Designing a nanobody against bacterial MiaA

The target was the bacterial tRNA (adenosine(37)-N6)-dimethylallyltransferase MiaA.

Target sequence: MNALVFGIKWERPVLRERITLRLKQRLDQGLIEEVERLHQEGVSWASLHFYGLEYRFIAAHLQGELNKNDMYQKLNSAIHTFAKQQEKWFRRMERKGVDIHWLDGEGDVLDQARSYL

Starting nanobody, numbered sequentially along the chain: DVQLVESGGGSVQAGGSLRLSCAASGRTFSINNMAWFRQAPGKEREFVVAISWYGGSTSYADSVKGRFTISVDNAKDTVYLQMNSLKPEDTAVYYCAAKRHHRDGLSGTIYWGLGTQVTVSS

All structures and binding effects described here were computed, not measured.

1. The first trial was H101F in the binder's CDR3, where histidine packed against target F82. The variant was predicted to bind about as well as the starting design. Phenylalanine also lay against F82, so one ring apparently substituted for the other. The mutation was not kept.

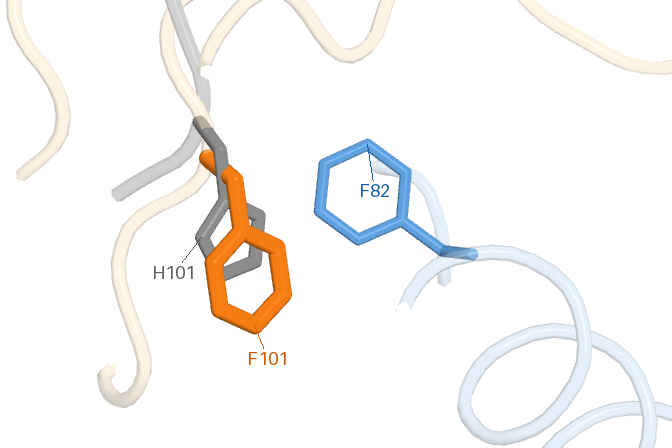
H101F beside target F82, with the old side chain gray, the new one orange and target residues blue. Only one of the repeated predictions is pictured each time, with dashes for its possible hydrogen bonds; the description keeps to bonds found in a majority of the models.

2. N33G removed a CDR1 side chain that packed against target H49 and F50 and hydrogen-bonded to their backbone. Checked in silico, it looked like a large downgrade. No reliable binding pose emerged, probably because glycine has no side chain to supply those bonds.

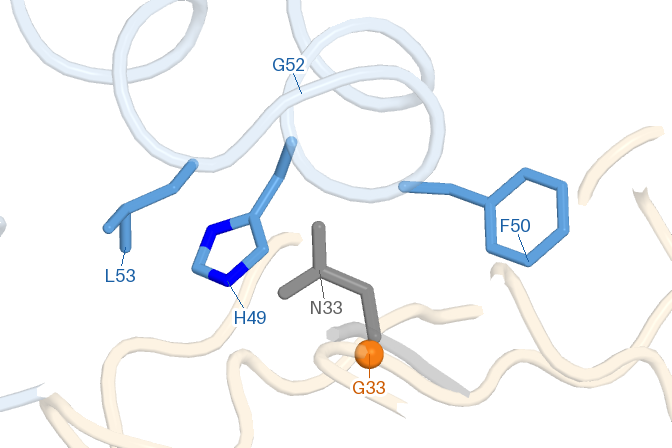
N33G laid onto the earlier design's pose, with target H49, F50, G52 and L53.

3. G105T replaced a CDR3 glycine that only grazed target R26, Y51 and Y55. This variant was predicted to be a stronger binder than the starting design. Threonine hydrogen-bonded to target R26 and E54 and packed against G52 and Y55, although binder S57 lost its backbone hydrogen bond to target H49. A small polar side chain seemed to fill unused space, and G105T became the best design so far.

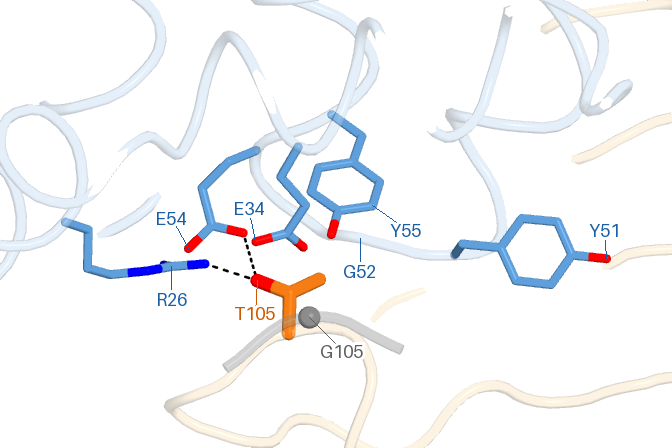
G105T with target R26, E34, Y51, G52, E54 and Y55.

4. N33A returned to the CDR1 asparagine that bonded to the backbone of target H49 and F50. The variant was predicted to bind far worse than the best design so far. It had no dependable pose, suggesting that a methyl group could not stand in for the amide.

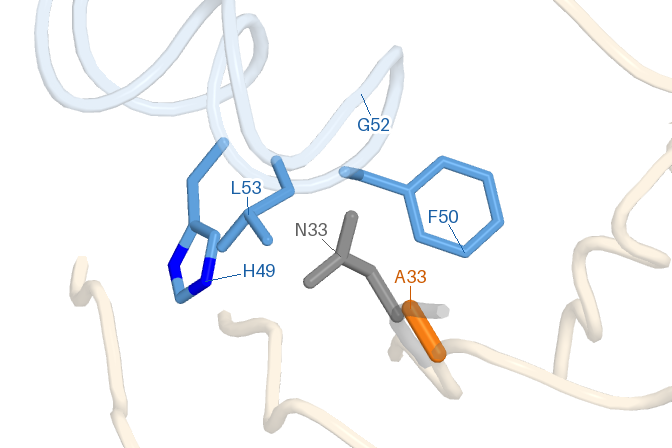
N33A with target H49, F50, G52 and L53.

5. I31D put a charge in CDR1, where isoleucine lightly touched target F82. In silico, it looked like a downgrade. Aspartate found no lasting contact and the pose shifted: binder T28 and F29 let go of target W89, while binder W53 gained packing on target F82, and binder Y54 on target L53 and A78. A carboxylate was probably a poor neighbor for the aromatic F82.

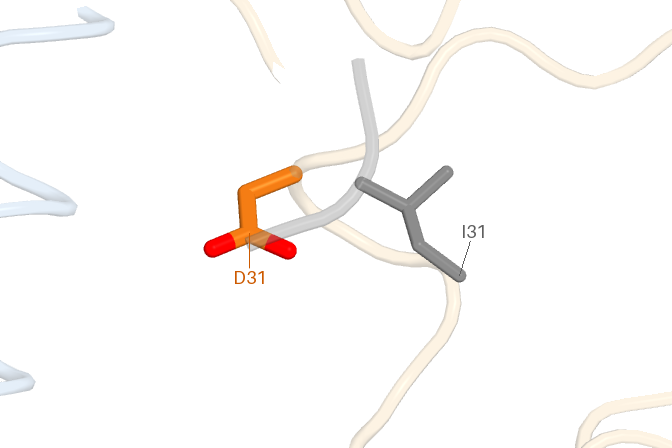
I31D, with the old binder laid onto the new pose and no target residue near enough to draw.

6. F29W enlarged a CDR1 ring that rested on target W89 and F90. Predicted binding was about the same as for the best design so far. Tryptophan kept both partners, while binder T28 lost its hydrogen bond to target W89 and binder N33 its packing on target H49. The extra surface seemed to add little, and F29 stayed.

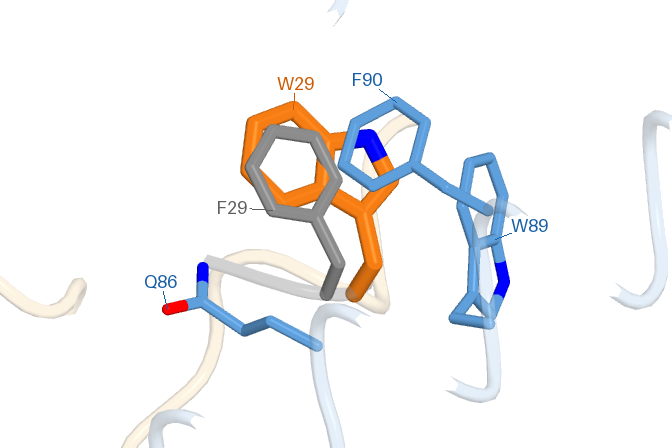
F29W with target Q86, W89 and F90.

7. S59R changed a CDR2 serine that packed against target A46 and H49 and hydrogen-bonded to H49. The variant was predicted to bind far worse. The model could not place it with confidence, perhaps because a long, charged side chain did not fit so close to the target's helix.

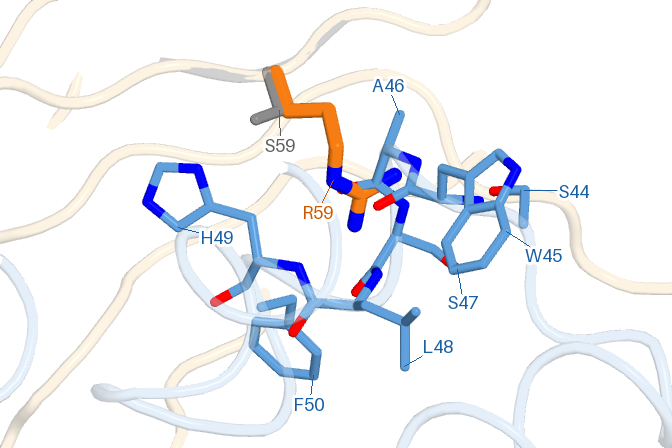
S59R laid onto the earlier design's pose, with target S44, W45, A46, S47, L48, H49 and F50.

8. S59Y put a ring in place of the same serine, next to target A46 and H49. Checked in silico, it looked like a downgrade. Tyrosine packed on both residues but lacked serine's hydrogen bond. Binder N33 lost its hold on target H49, and binder T28 its bond to target W89. New contacts elsewhere, such as binder Y54 on target W89, evidently did not compensate. As with arginine, bulk was the likely problem.

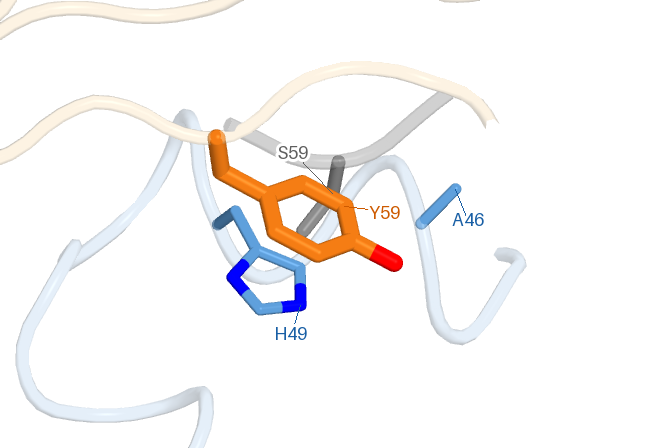
S59Y with target A46 and H49.

9. A98L enlarged a CDR3 alanine that just brushed target F50. This variant was predicted to be a stronger binder than the best design so far. Leucine itself hardly touched F50, but the pose shifted. Binder I31 now packed on target F82 and Q85, and binder W53 on target L53. Binder T28, F29 and N33 lost contacts with target W89, F90 and H49, respectively. The benefit was probably indirect, through the positioning of the loops. The best design so far now carried G105T+A98L.

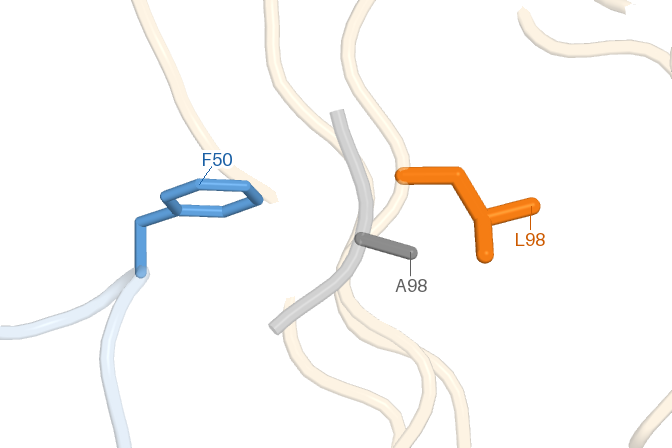
A98L beside target F50.

10. N33Y replaced the CDR1 asparagine, which in this pose packed on target F50 and bonded to its backbone. The variant was predicted to bind far worse. No convincing pose was found, and the ring was probably too large to reproduce the amide's close approach.

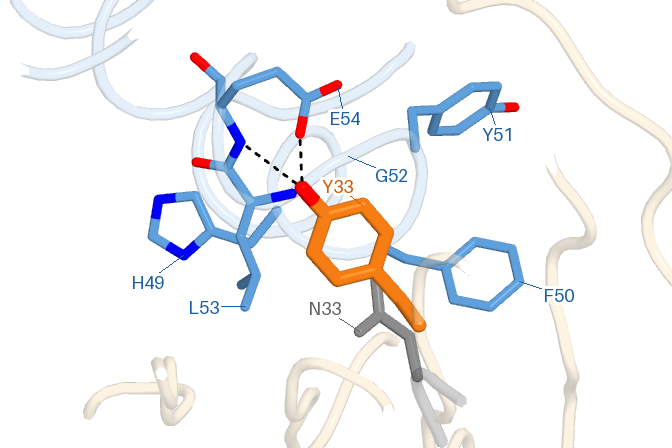
N33Y with target H49, F50, Y51, G52, L53 and E54.

11. H101F was tried again, now on G105T+A98L, where the CDR3 histidine still lay against target F82. In silico, it looked like an upgrade. Phenylalanine reached target Y51 and G52 as well as F82. Binder W53 gained packing on target Q85 and binder K99 on target Y51, while binder A97 left target F50. The intervening mutations had presumably placed the nonpolar ring where it could bridge these surfaces, so a neutral change became useful in a new background. The best design so far became G105T+A98L+H101F.

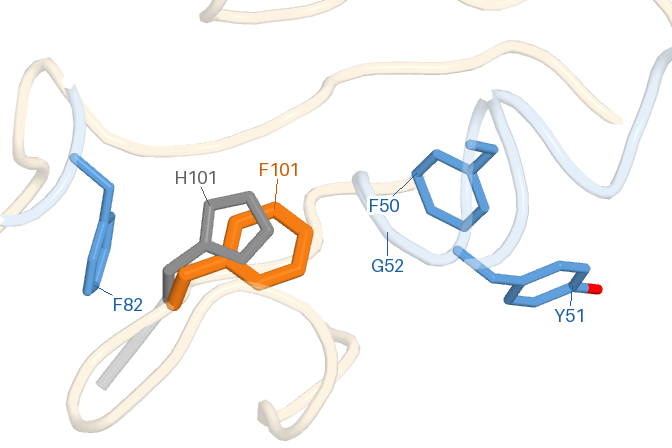
H101F with target F50, Y51, G52 and F82.

12. S59T added a methyl group to the CDR2 serine, which now bonded to the backbone of target A46 and packed on H49. Predicted binding was essentially unchanged. Threonine packed on both residues without the hydrogen bond, suggesting that small size mattered more here than the bond did. Serine was retained.

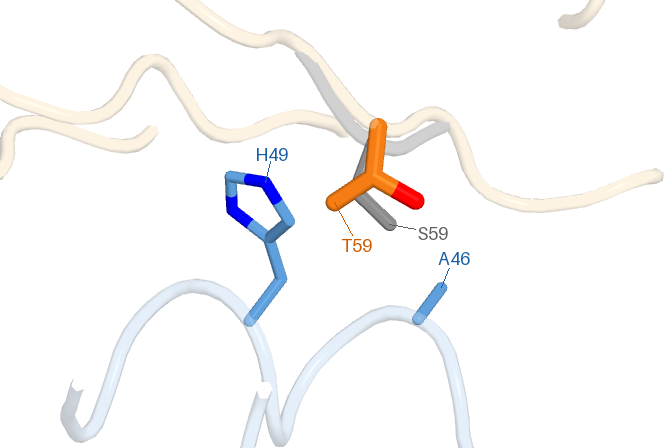
S59T with target A46 and H49.

13. Y54N changed a CDR2 tyrosine that packed against target L53, F57, A78 and T81, with a backbone hydrogen bond to R56. The variant was predicted to bind far worse. Asparagine made no steady contact, and binder S52, W53 and F101 lost contacts with target R56, L53 and Y51, respectively. Binder D104 gained a salt bridge to target R22, but this apparently could not replace a ring covering a largely nonpolar patch.

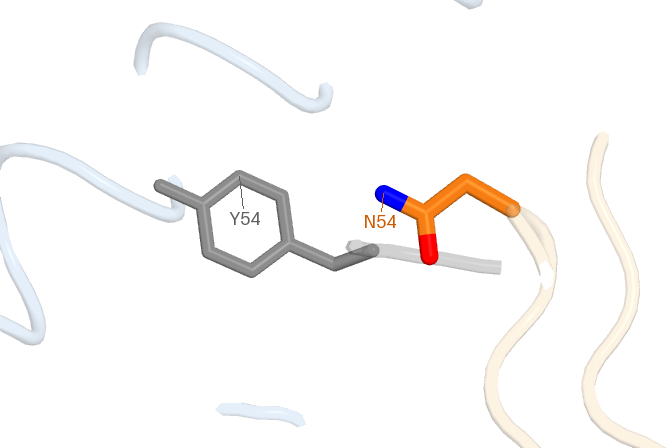
Y54N, with the old binder laid onto the new pose and no target residue near enough to draw.

14. W53H shrank the neighboring CDR2 ring, which lay across target L53, T81, F82 and Q85. Checked in silico, it looked like a large downgrade. Histidine held no lasting contact, and binder S52 and Y54 lost their bonds to target R56, although binder D104 gained salt bridges to target R22 and R26. The smaller, more polar ring probably could not span the patch and support its neighbors.

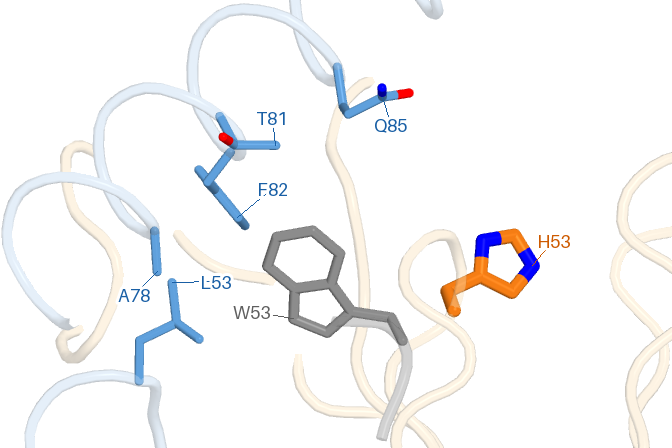
W53H with target L53, A78, T81, F82 and Q85.

15. D104N neutralized a CDR3 aspartate that only skimmed target F82. This variant was predicted to be a much weaker binder than the best design so far. Asparagine grazed target Q86, while binder S52, F101 and T105 lost contacts with target R56, Y51 and L53, respectively. The aspartate's own slight contact did not explain so large an effect. Its charge may have shaped the loop or attracted target R22 and R26, which it reached in some other variants.

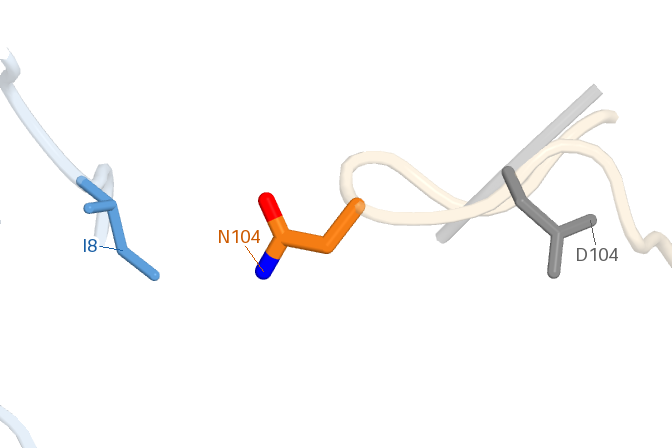
D104N, with the old binder laid onto the new pose and target I8 drawn.

16. N33E lengthened and charged the CDR1 side chain that bonded to the backbone of target H49 and F50. The variant was predicted to bind far worse, and it yielded no trustworthy pose. Glutamate cannot donate hydrogen bonds to backbone carbonyls. Together with glycine, alanine and tyrosine, it suggested that the site required both asparagine's size and its amide.

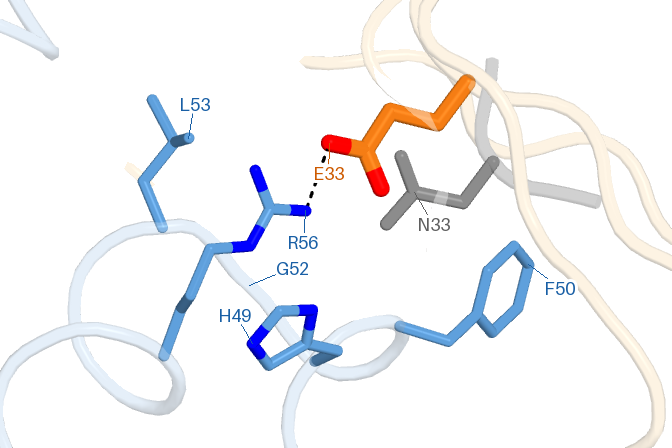
N33E with target H49, F50, G52, L53 and R56.

17. Y54T again replaced the CDR2 tyrosine lying on target L53, F57, A78 and T81. In silico, it looked like a large downgrade. Threonine made no stable contact, and binder S52 and W53 again lost target R56 and L53, respectively. Like asparagine, it was probably too short to reach the patch.

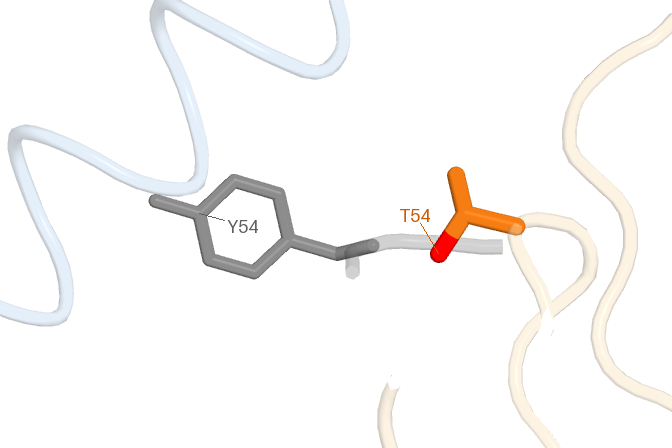
Y54T, with the old binder laid onto the new pose and no target residue near enough to draw.

18. S30E altered a CDR1 serine with no steady target contact. Predicted binding was about level with the best design so far. Glutamate brushed target W89, and binder F101 lost its packing on target F82. The position seemed peripheral enough to tolerate a charge, and the mutation was not kept.

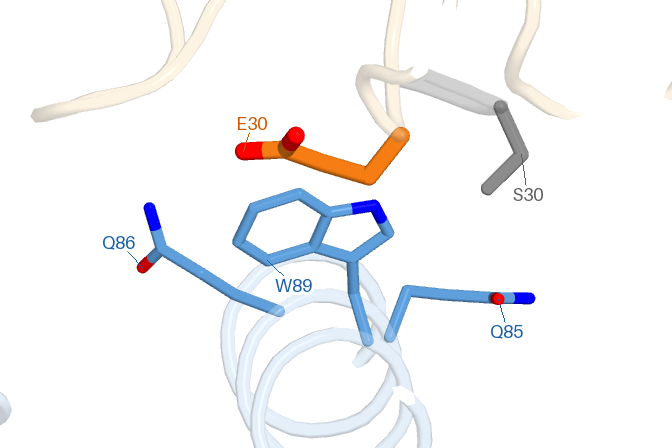
S30E with target Q85, Q86 and W89.

19. F29S removed the CDR1 ring that packed on target W89. The variant was predicted to bind about as well. Serine scarcely touched W89, and binder F101 again lost target F82. Since neither enlarging nor removing this ring mattered much, its contact probably contributed little. F29 stayed.

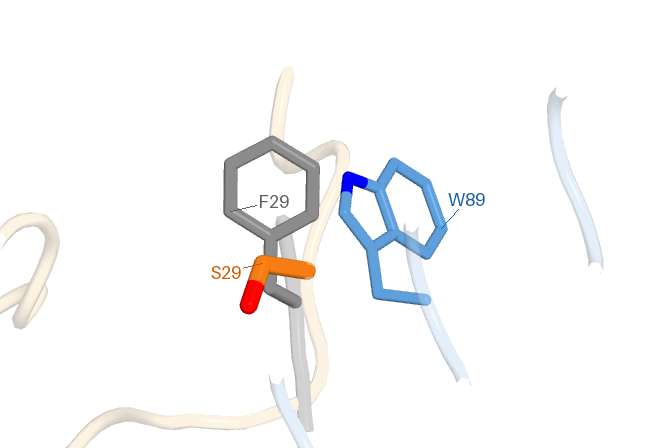
F29S beside target W89.

The best design overall was G105T+A98L+H101F, which had a confidently modeled interface and was predicted to bind far better than the starting nanobody.

Final sequence: DVQLVESGGGSVQAGGSLRLSCAASGRTFSINNMAWFRQAPGKEREFVVAISWYGGSTSYADSVKGRFTISVDNAKDTVYLQMNSLKPEDTAVYYCALKRFHRDTLSGTIYWGLGTQVTVSS

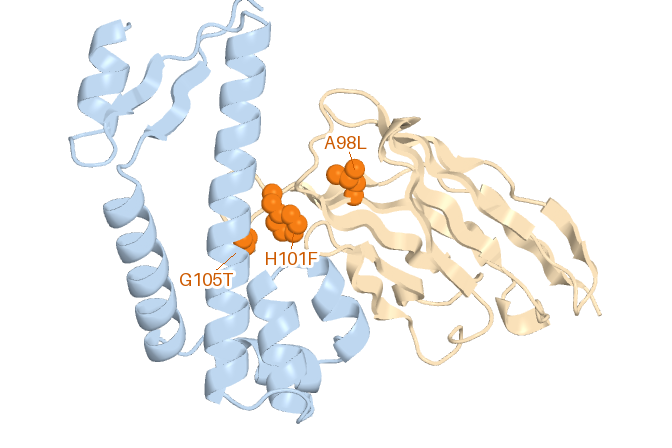
The final complex, with the target pale blue, the binder pale orange and the side chains that differ from the start as orange spheres.

Against this target, the predictions favored asparagine at binder position 33, bonded to the backbone of target H49 and F50, and large aromatics at binder positions 53 and 54, covering target L53, F57, A78, T81 and F82. Binder F37, K99 and I110 also packed on target F50, but were never varied. In CDR3, the predictions favored threonine at 105 beside target E54, leucine at 98, aspartate at 104 and, with T105 and L98 present, phenylalanine at 101 between target Y51 and F82. Binder position 59 was best kept small, whereas 29 and 30 tolerated the changes tried. The changes predicted to weaken binding, and so to avoid, were replacing binder N33, shrinking W53 or Y54, neutralizing D104, adding bulk at 59 and putting aspartate at 31.